Reshaping a nanobody against a Rhododendron Myb/SANT-like protein

The target is a Myb/SANT-like domain-containing protein from Rhododendron, possibly just one domain of it: MASKIWSEAEESQLLSALTSTIQSPMWNAEQGTFNPSYVNYLQGLMAVEFPDAPIEDFHIKTKITSWKQTCKIIMNLIHAPGFDWDPTRHEVVAKDDVWVAYLQDHPQAKMAKGVQFPQFNDWCLCFVRPNP

The starting binder is a nanobody (VHH), numbered sequentially here rather than by an antibody scheme: QVKLQESGGGLVQPGESLTLSCAVSVRLFSSYIMGWYRQAPGKQREMVASILTRNLTIYLDSVKGRFTVSRDNTKNTVKLQMNSLKPEDTAIYYCNAIDIRGDDFLFYWGQGTQVTVSS

Predicted structure:
Amino acid sequence: MASKIWSEAEESQLLSALTSTIQSPMWNAEQGTFNPSYVNYLQGLMAVEFPDAPIEDFHIKTKITSWKQTCKIIMNLIHAPGFDWDPTRHEVVAKDDVWVAYLQDHPQAKMAKGVQFPQFNDWCLCFVRPNP
Amino acid sequence: QVKLQESGGGLVQPGESLTLSCAVSVRLFSSYIMGWYRQAPGKQREMVASILTRNLTIYLDSVKGRFTVSRDNTKNTVKLQMNSLKPEDTAIYYCNAIDIRGDDFLFYWGQGTQVTVSS
């Protein structure tokens, strides 16, 4: 219902918590992707760290979905001809004509052009996992 | 059909090095995320190294600085250079390929190669 504006501190904490939880043997044995109990667990962790800014399950679920979608877009880009990843700038790089050609068929990838993604390595760690 | 064949495992002493190799039988090898996972007895399989592109690698924290993953997109091979091996590195090592082109990621596995670091 109401959208949430995430602070950098909130995003960093959620990603840290997610990374910890996904790599836990207990969670990996029961969870491979988004599970409602998993999100509720993260909500509990976030409530401890940010008691004055209530973060609900649906805020967390929406943020994780957005990260996963962005991660997939970047992965598709860096595997396409003419594209590369700059690990220092955390940015997808290509010549302008390569971008123009790619965006004709993949308009949603425009969100990644000229944008830095310092969290991308963590997204890969969290979202590129075999299903148990 | 994606086929992966590991080689290079063996028995070594602590501090020694091994190079694992994986031959991959696919079309469009460069479109796959490649990696190495390992599984010690009684433990869950864990990612050791992932190479998304030649310039983008991700490592398990405990192997950073000791292990290096690389790929040769012309020979369809992936290698894991393992230096400063420790008894804790003892495991079956699996080559892994991930097809990301569809809506879901599709994971493919080799049969594994044993690495044993004696105490």

The site combines the target's helical residues Lys72, Met75, Ile78, His79, Phe120 and Cys124, its strand residues Asp84 and Trp85, and a loop running from Val128 to Pro130. The nanobody meets it mainly through CDR2 and CDR3, with help from CDR1 and the framework. All the complexes are computer models, so structures and binding outcomes alike are predictions, not measurements. Each design makes replacements in the nanobody and is compared with the best so far, the incumbent.

1. Q: What follows from changing isoleucine 58 to histidine in CDR2, with isoleucine 100 to glutamine and phenylalanine 107 to valine in CDR3? A: Predicted binding is greatly reduced, and no reliable pose emerges. In the starting design, Ile58 lies against the target's Cys124, Ile100 against Met75 and His79, and Phe107 along Val128 to Pro130. Making two hydrophobic side chains polar while shrinking another plausibly removes too much packing.

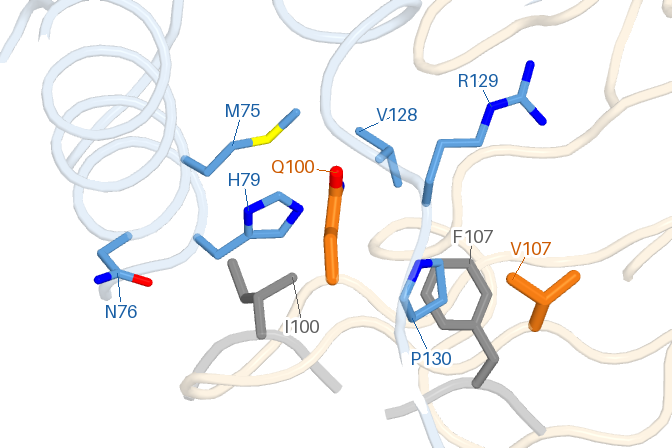
Isoleucine 100 to glutamine and phenylalanine 107 to valine near the target's Met75, His79 and Pro130, with old side chains gray, new ones orange and target residues blue. In every panel, a dashed line is a polar contact in that particular model; some don't hold up in repeat predictions, and the text doesn't count them.

2. Q: How about leucine 52 to glutamine and threonine 53 to leucine, both in CDR2? A: The modelled interaction gets much weaker, with no dependable placement. Leu52 rests on the target's Phe120 and Thr53 on Ile78. A polar amide may suit this hydrophobic patch poorly, or the larger leucine may crowd it.

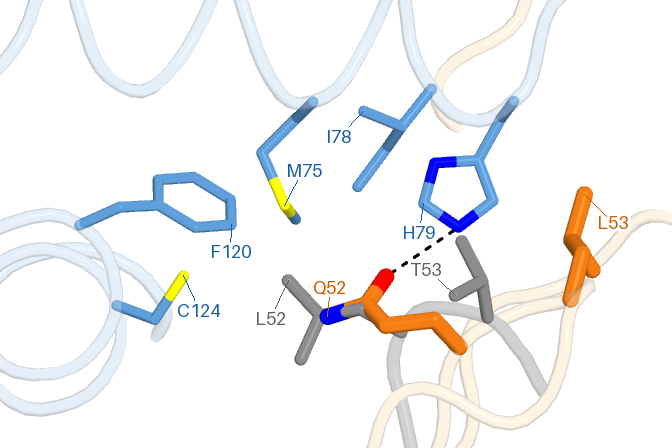
Leucine 52 to glutamine and threonine 53 to leucine by the target's Ile78, His79 and Phe120.

3. Q: What happens with isoleucine 33 to serine in CDR1 and glycine 102 to glutamate in CDR3? A: Predicted binding is improved, and this becomes the incumbent. Ser33 only grazes the target's Met75 and His79, where isoleucine packed, and Glu102 brushes Lys72, where glycine made a backbone hydrogen bond. Meanwhile the binder's Leu52 gains contact with Ile78. The contacts hardly explain the gain, though a negative charge near Lys72 could help.

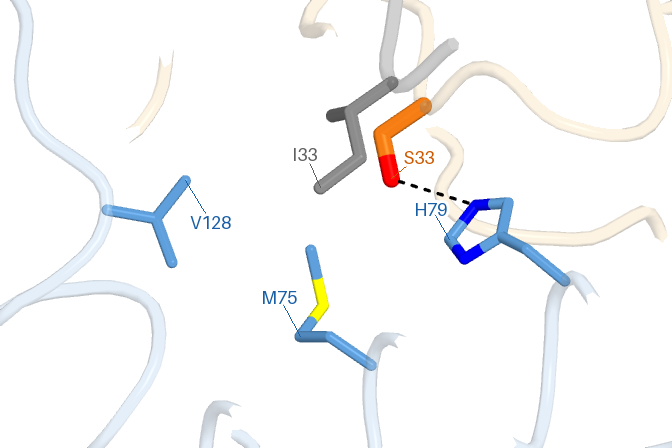
Isoleucine 33 to serine beside the target's Met75 and His79.

4. Q: What comes of isoleucine 58 to tyrosine, with arginine 101 to histidine in CDR3? A: Predicted affinity decreases sharply, and the pose becomes uncertain. Ile58 now nestles against the target's Asn121, Cys124 and Leu125, whereas Arg101 only skims Lys72. A bulky ring at the well-packed position is the likelier problem, though neither replacement is tested alone.

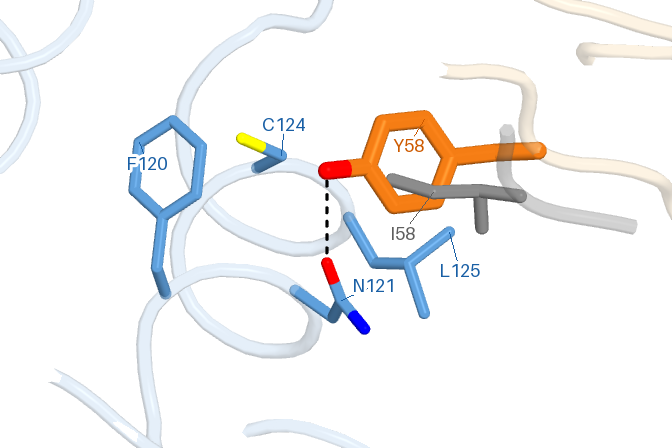
Isoleucine 58 to tyrosine near the target's Asn121, Cys124 and Leu125.

5. Q: What about leucine 52 to phenylalanine, plus aspartate 104 to glutamate and phenylalanine 105 to tyrosine in CDR3? A: This design is predicted to bind more tightly and takes over as incumbent. Phe52 trades the target's Ile78 and Phe120 for Cys124 and Val128, keeping Met75 and the backbone hydrogen bond to His79. The binder's Thr53 also gains His79. Tyr105 keeps Lys72 and Val128 but leaves Met75, and Glu104 makes no lasting contact. The ring at 52 may bridge the hydrophobic surface better, but the replacements share the credit.

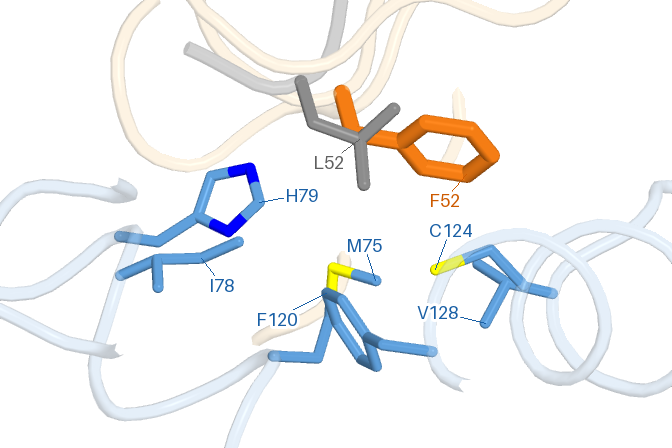
Leucine 52 to phenylalanine among the target's Met75, Phe120, Cys124 and Val128.

6. Q: How does serine 33 to threonine fare alongside asparagine 55 to glycine and leucine 56 to lysine in CDR2? A: Predicted binding is severely reduced, leaving no trustworthy pose. Ser33 has little contact to lose, but Asn55 hydrogen-bonds to the target's Asp84 and the backbone of Trp85, and Leu56 lies against Trp85 and Phe120. Glycine removes the bonding side chain and lysine brings charge to an aromatic patch, so either could be costly.

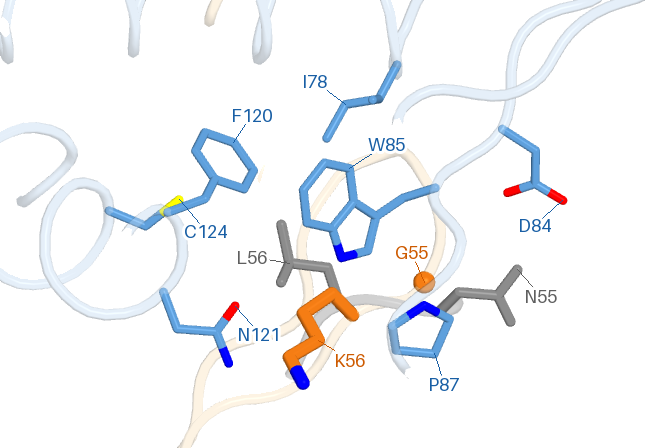
Leucine 56 to lysine and asparagine 55 to glycine, overlaid on the incumbent's pose near the target's Asp84, Trp85 and Phe120.

7. Q: What is the effect of isoleucine 100 to valine and phenylalanine 107 to glycine? A: The modelled interaction gets stronger, making this the incumbent. Val100 preserves the packing on the target's Met75 and His79 and the backbone hydrogen bond to Lys72. Gly107 gives up most of the ring's contact with Arg129 and Pro130. However, the binder's Ile98 now reaches Pro130, and Tyr105 hydrogen-bonds to Lys72 and, backbone to backbone, to Asn131. Less bulk may let CDR3 settle against the target's loop.

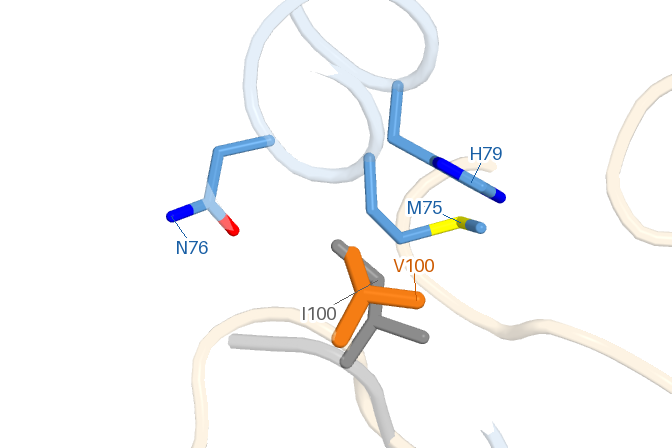
Isoleucine 100 to valine beside the target's Met75, Asn76 and His79.

8. Q: And phenylalanine 52 to methionine with leucine 56 to tyrosine? A: Predicted affinity decreases steeply, and the binder finds no convincing position. Flexible methionine may not match the ring's fit against the target's Met75, Cys124 and Val128, while tyrosine adds bulk and a hydroxyl beside Trp85 and Phe120.

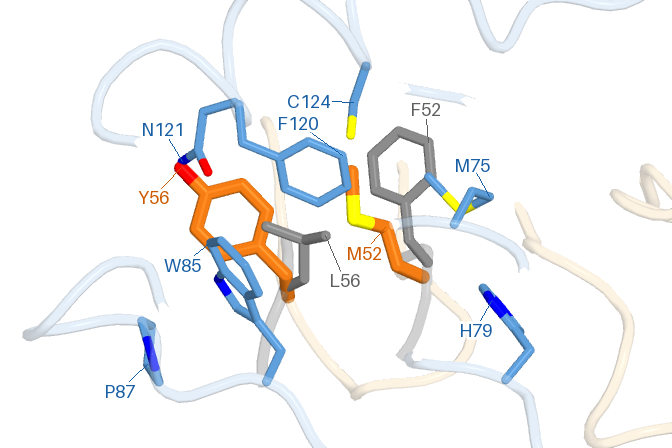
Phenylalanine 52 to methionine and leucine 56 to tyrosine, overlaid on the incumbent's pose near the target's Met75, Trp85 and Phe120.

9. Q: Where do phenylalanine 52 to tryptophan, valine 100 to glutamine and glutamate 104 to asparagine lead? A: The design is predicted to bind far more weakly, without a reliable pose. Tryptophan may overfill the space at 52, and glutamine puts a polar group against the target's Met75. The hydrogen bond that Glu104 now makes to the target's Asn131 is also at stake.

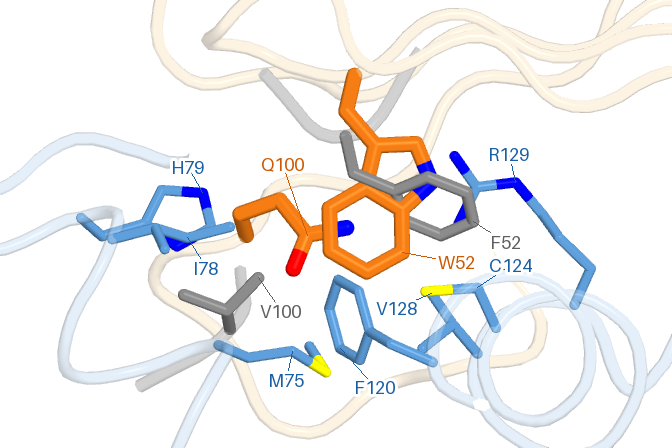
Phenylalanine 52 to tryptophan and valine 100 to glutamine near the target's Met75, His79 and Val128.

10. Q: What do tyrosine 105 to aspartate and leucine 106 to asparagine do in CDR3? A: Predicted binding is reduced. Asp105 retains the backbone pairing with the target's Asn131 but loses the hydrogen bond to Lys72 and the packing on Val128. Asn106 adds a hydrogen bond to Asn131, which leucine only grazed, apparently too little to make up for the ring.

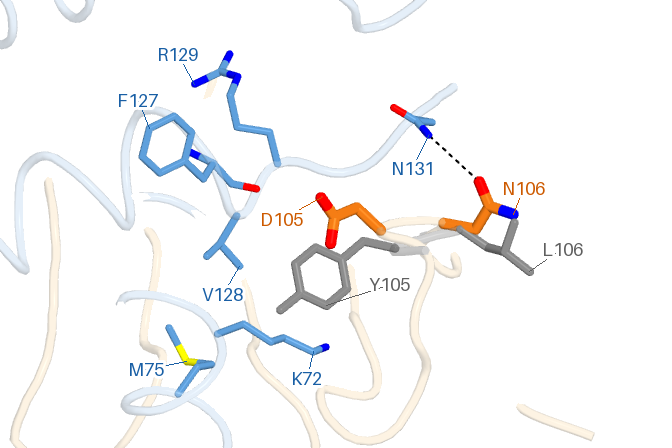
Tyrosine 105 to aspartate and leucine 106 to asparagine by the target's Lys72, Val128 and Asn131.

11. Q: What results from leucine 56 to asparagine, valine 100 to aspartate and glutamate 102 to aspartate? A: The modelled interaction gets far weaker, and its geometry is uncertain. Glu102 now bonds to the target's Lys72 through its backbone, which aspartate could also do. The likelier cost is placing polar groups where Leu56 covers Trp85 and Phe120 and Val100 covers Met75.

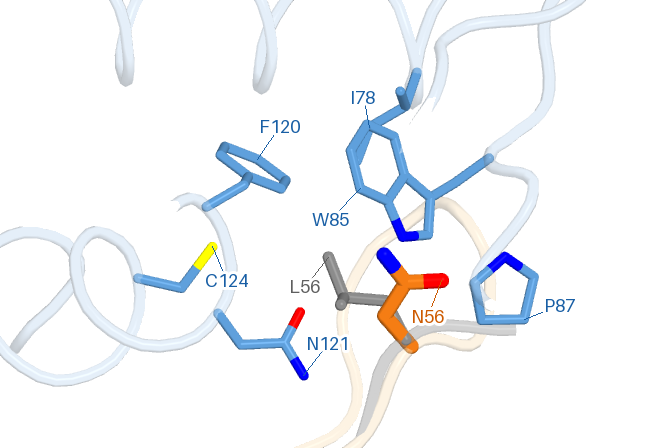
Leucine 56 to asparagine, overlaid on the incumbent's pose near the target's Trp85 and Phe120.

12. Q: How do arginine 54 to lysine and leucine 56 to phenylalanine play out in CDR2? A: Predicted binding is essentially unchanged, so the incumbent stays. Neither residue at 54 holds onto the target. Phe56 keeps Trp85 and Phe120 and adds Ile78, Asn121 and Cys124, and the binder's Leu106 gains a backbone bond with Asn131. But Asn55 loses its bond to the target's Trp85, and Ile58 loses Cys124. Gains and losses seem to cancel.

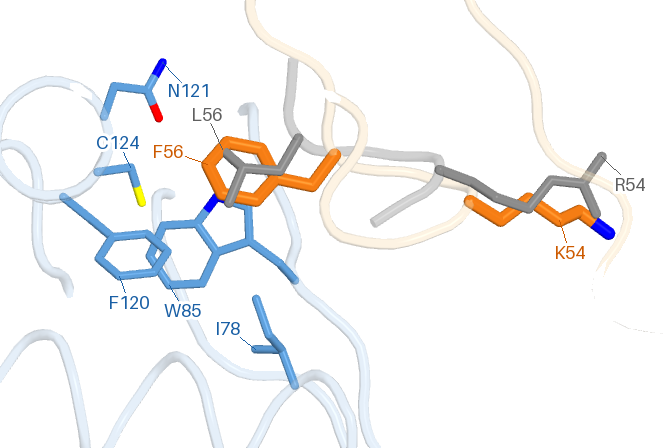
Leucine 56 to phenylalanine and arginine 54 to lysine near the target's Ile78, Trp85, Phe120 and Cys124.

13. Q: What about glutamate 102 to tryptophan and aspartate 103 to asparagine in CDR3? A: Predicted affinity decreases. Position 102 keeps its backbone bond to the target's Lys72, and 103 still only brushes that residue. Nearby, the binder's Tyr105 loses its hydrogen bonds to Lys72 and Asn131, although Gly107 picks up one to Asn131. A shifted loop, or less negative charge near the lysine, could be responsible.

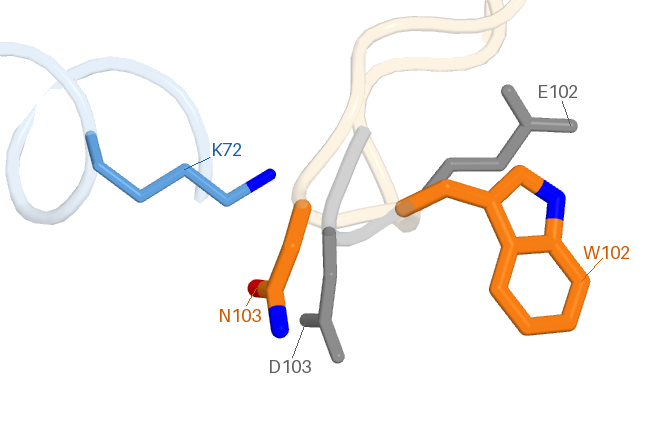
Glutamate 102 to tryptophan and aspartate 103 to asparagine beside the target's Lys72.

14. Q: What follows from phenylalanine 52 to leucine and tyrosine 105 to valine? A: Predicted binding is greatly reduced. Leu52 keeps the target's Met75, Cys124 and His79 but misses Val128. Val105 touches Val128 and Arg129 yet loses the hydrogen bonds to Lys72 and Asn131, and the binder's Ile58 slips off Leu125. Leucine served at 52 in earlier incumbents, so the lost tyrosine, or the combination, may matter more.

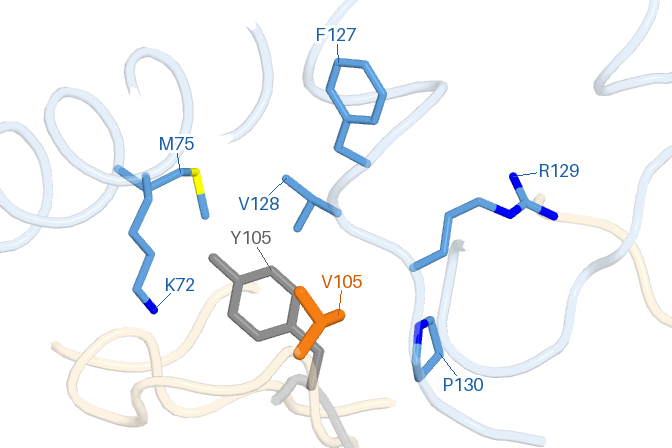
Tyrosine 105 to valine near the target's Lys72, Val128 and Arg129.

15. Q: What if arginine 54 to lysine and leucine 56 to phenylalanine are joined by isoleucine 98 to leucine in CDR3? A: Predicted affinity stays about level, and the incumbent remains. Lys54 stays clear, and Phe56 again spreads across more of the target while Asn55 loses Trp85 and Ile58 loses Cys124. Leu98 covers the target's Val128, Arg129 and Pro130 just as isoleucine does, suggesting that either shape fits.

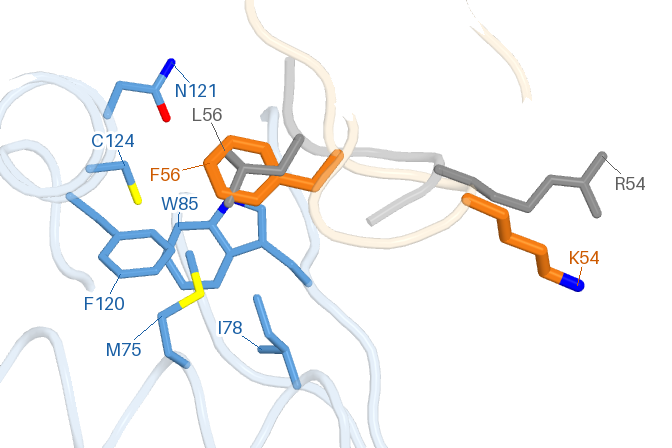
Leucine 56 to phenylalanine and arginine 54 to lysine by the target's Trp85, Phe120 and Cys124.

16. Q: How does phenylalanine 52 to aspartate fare with glutamate 102 to glycine? A: The design is predicted to bind much more weakly and has no credible pose. Glycine at 102 supported the backbone bond to the target's Lys72 at the start, so suspicion falls mainly on burying a carboxylate against Met75, Cys124 and Val128.

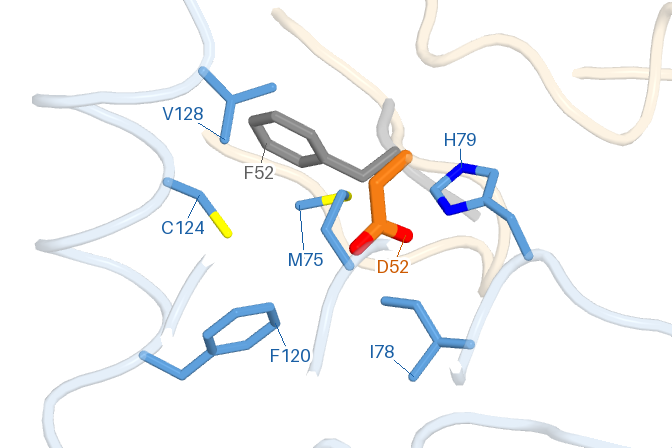
Phenylalanine 52 to aspartate, overlaid on the incumbent's pose among the target's Met75, Cys124 and Val128.

17. Q: What comes of phenylalanine 52 to aspartate, asparagine 55 to aspartate and glycine 107 to arginine? A: The modelled interaction gets much weaker, with no settled placement. Besides the charge in the hydrophobic patch at 52, Asp55 would face the target's like-charged Asp84 without asparagine's hydrogen-bond donor. Arg107 could crowd the target's Pro130 or repel Arg129.

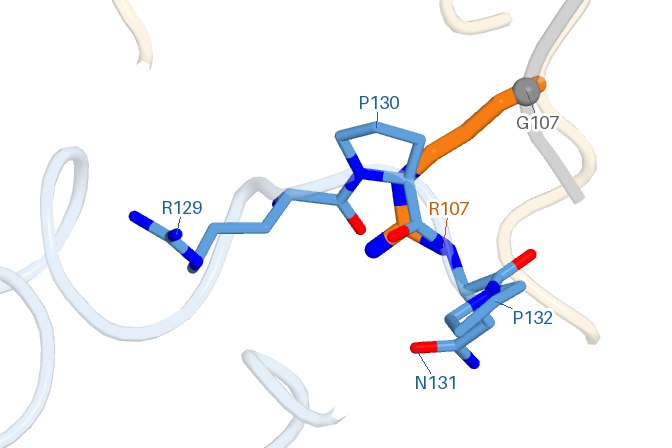
Glycine 107 to arginine, overlaid on the incumbent's pose near the target's Arg129, Pro130 and Asn131.

The best overall is design 7, which has a confidently modelled interface and is predicted to bind far more tightly than the start. It carries Ser33, Phe52, Val100, Glu102, Glu104, Tyr105 and Gly107: QVKLQESGGGLVQPGESLTLSCAVSVRLFSSYSMGWYRQAPGKQREMVASIFTRNLTIYLDSVKGRFTVSRDNTKNTVKLQMNSLKPEDTAIYYCNAIDVREDEYLGYWGQGTQVTVSS

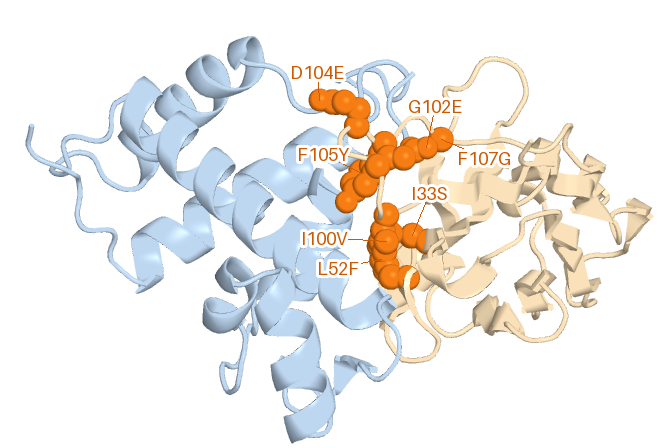
The final complex, with the target pale blue, the binder pale orange and side chains that differ from the start as orange spheres.

So what does this target want? Replacements come in groups, so each preference is an inference. In CDR2, the predictions favor phenylalanine at 52 against the target's Met75, Cys124 and Val128, asparagine at 55 facing Asp84, leucine or phenylalanine at 56 against Trp85 and Phe120, and isoleucine at 58 against Cys124 and Leu125.

In CDR3, they favor isoleucine or leucine at 98 along the target's Val128 to Pro130, a compact hydrophobic residue at 100 against Met75 and His79, acidic residues near Lys72, and tyrosine at 105 linking Lys72, Val128 and Asn131. Small residues suffice at binder positions 33 and 107.

The predictions argue against polar or charged side chains at binder positions 52, 56 and 100, rings at 58, and giving up Asn55 or Tyr105. They favor a hydrophobic center of well-matched size, bordered by hydrogen bonds to the target's Lys72, Asp84 and Asn131.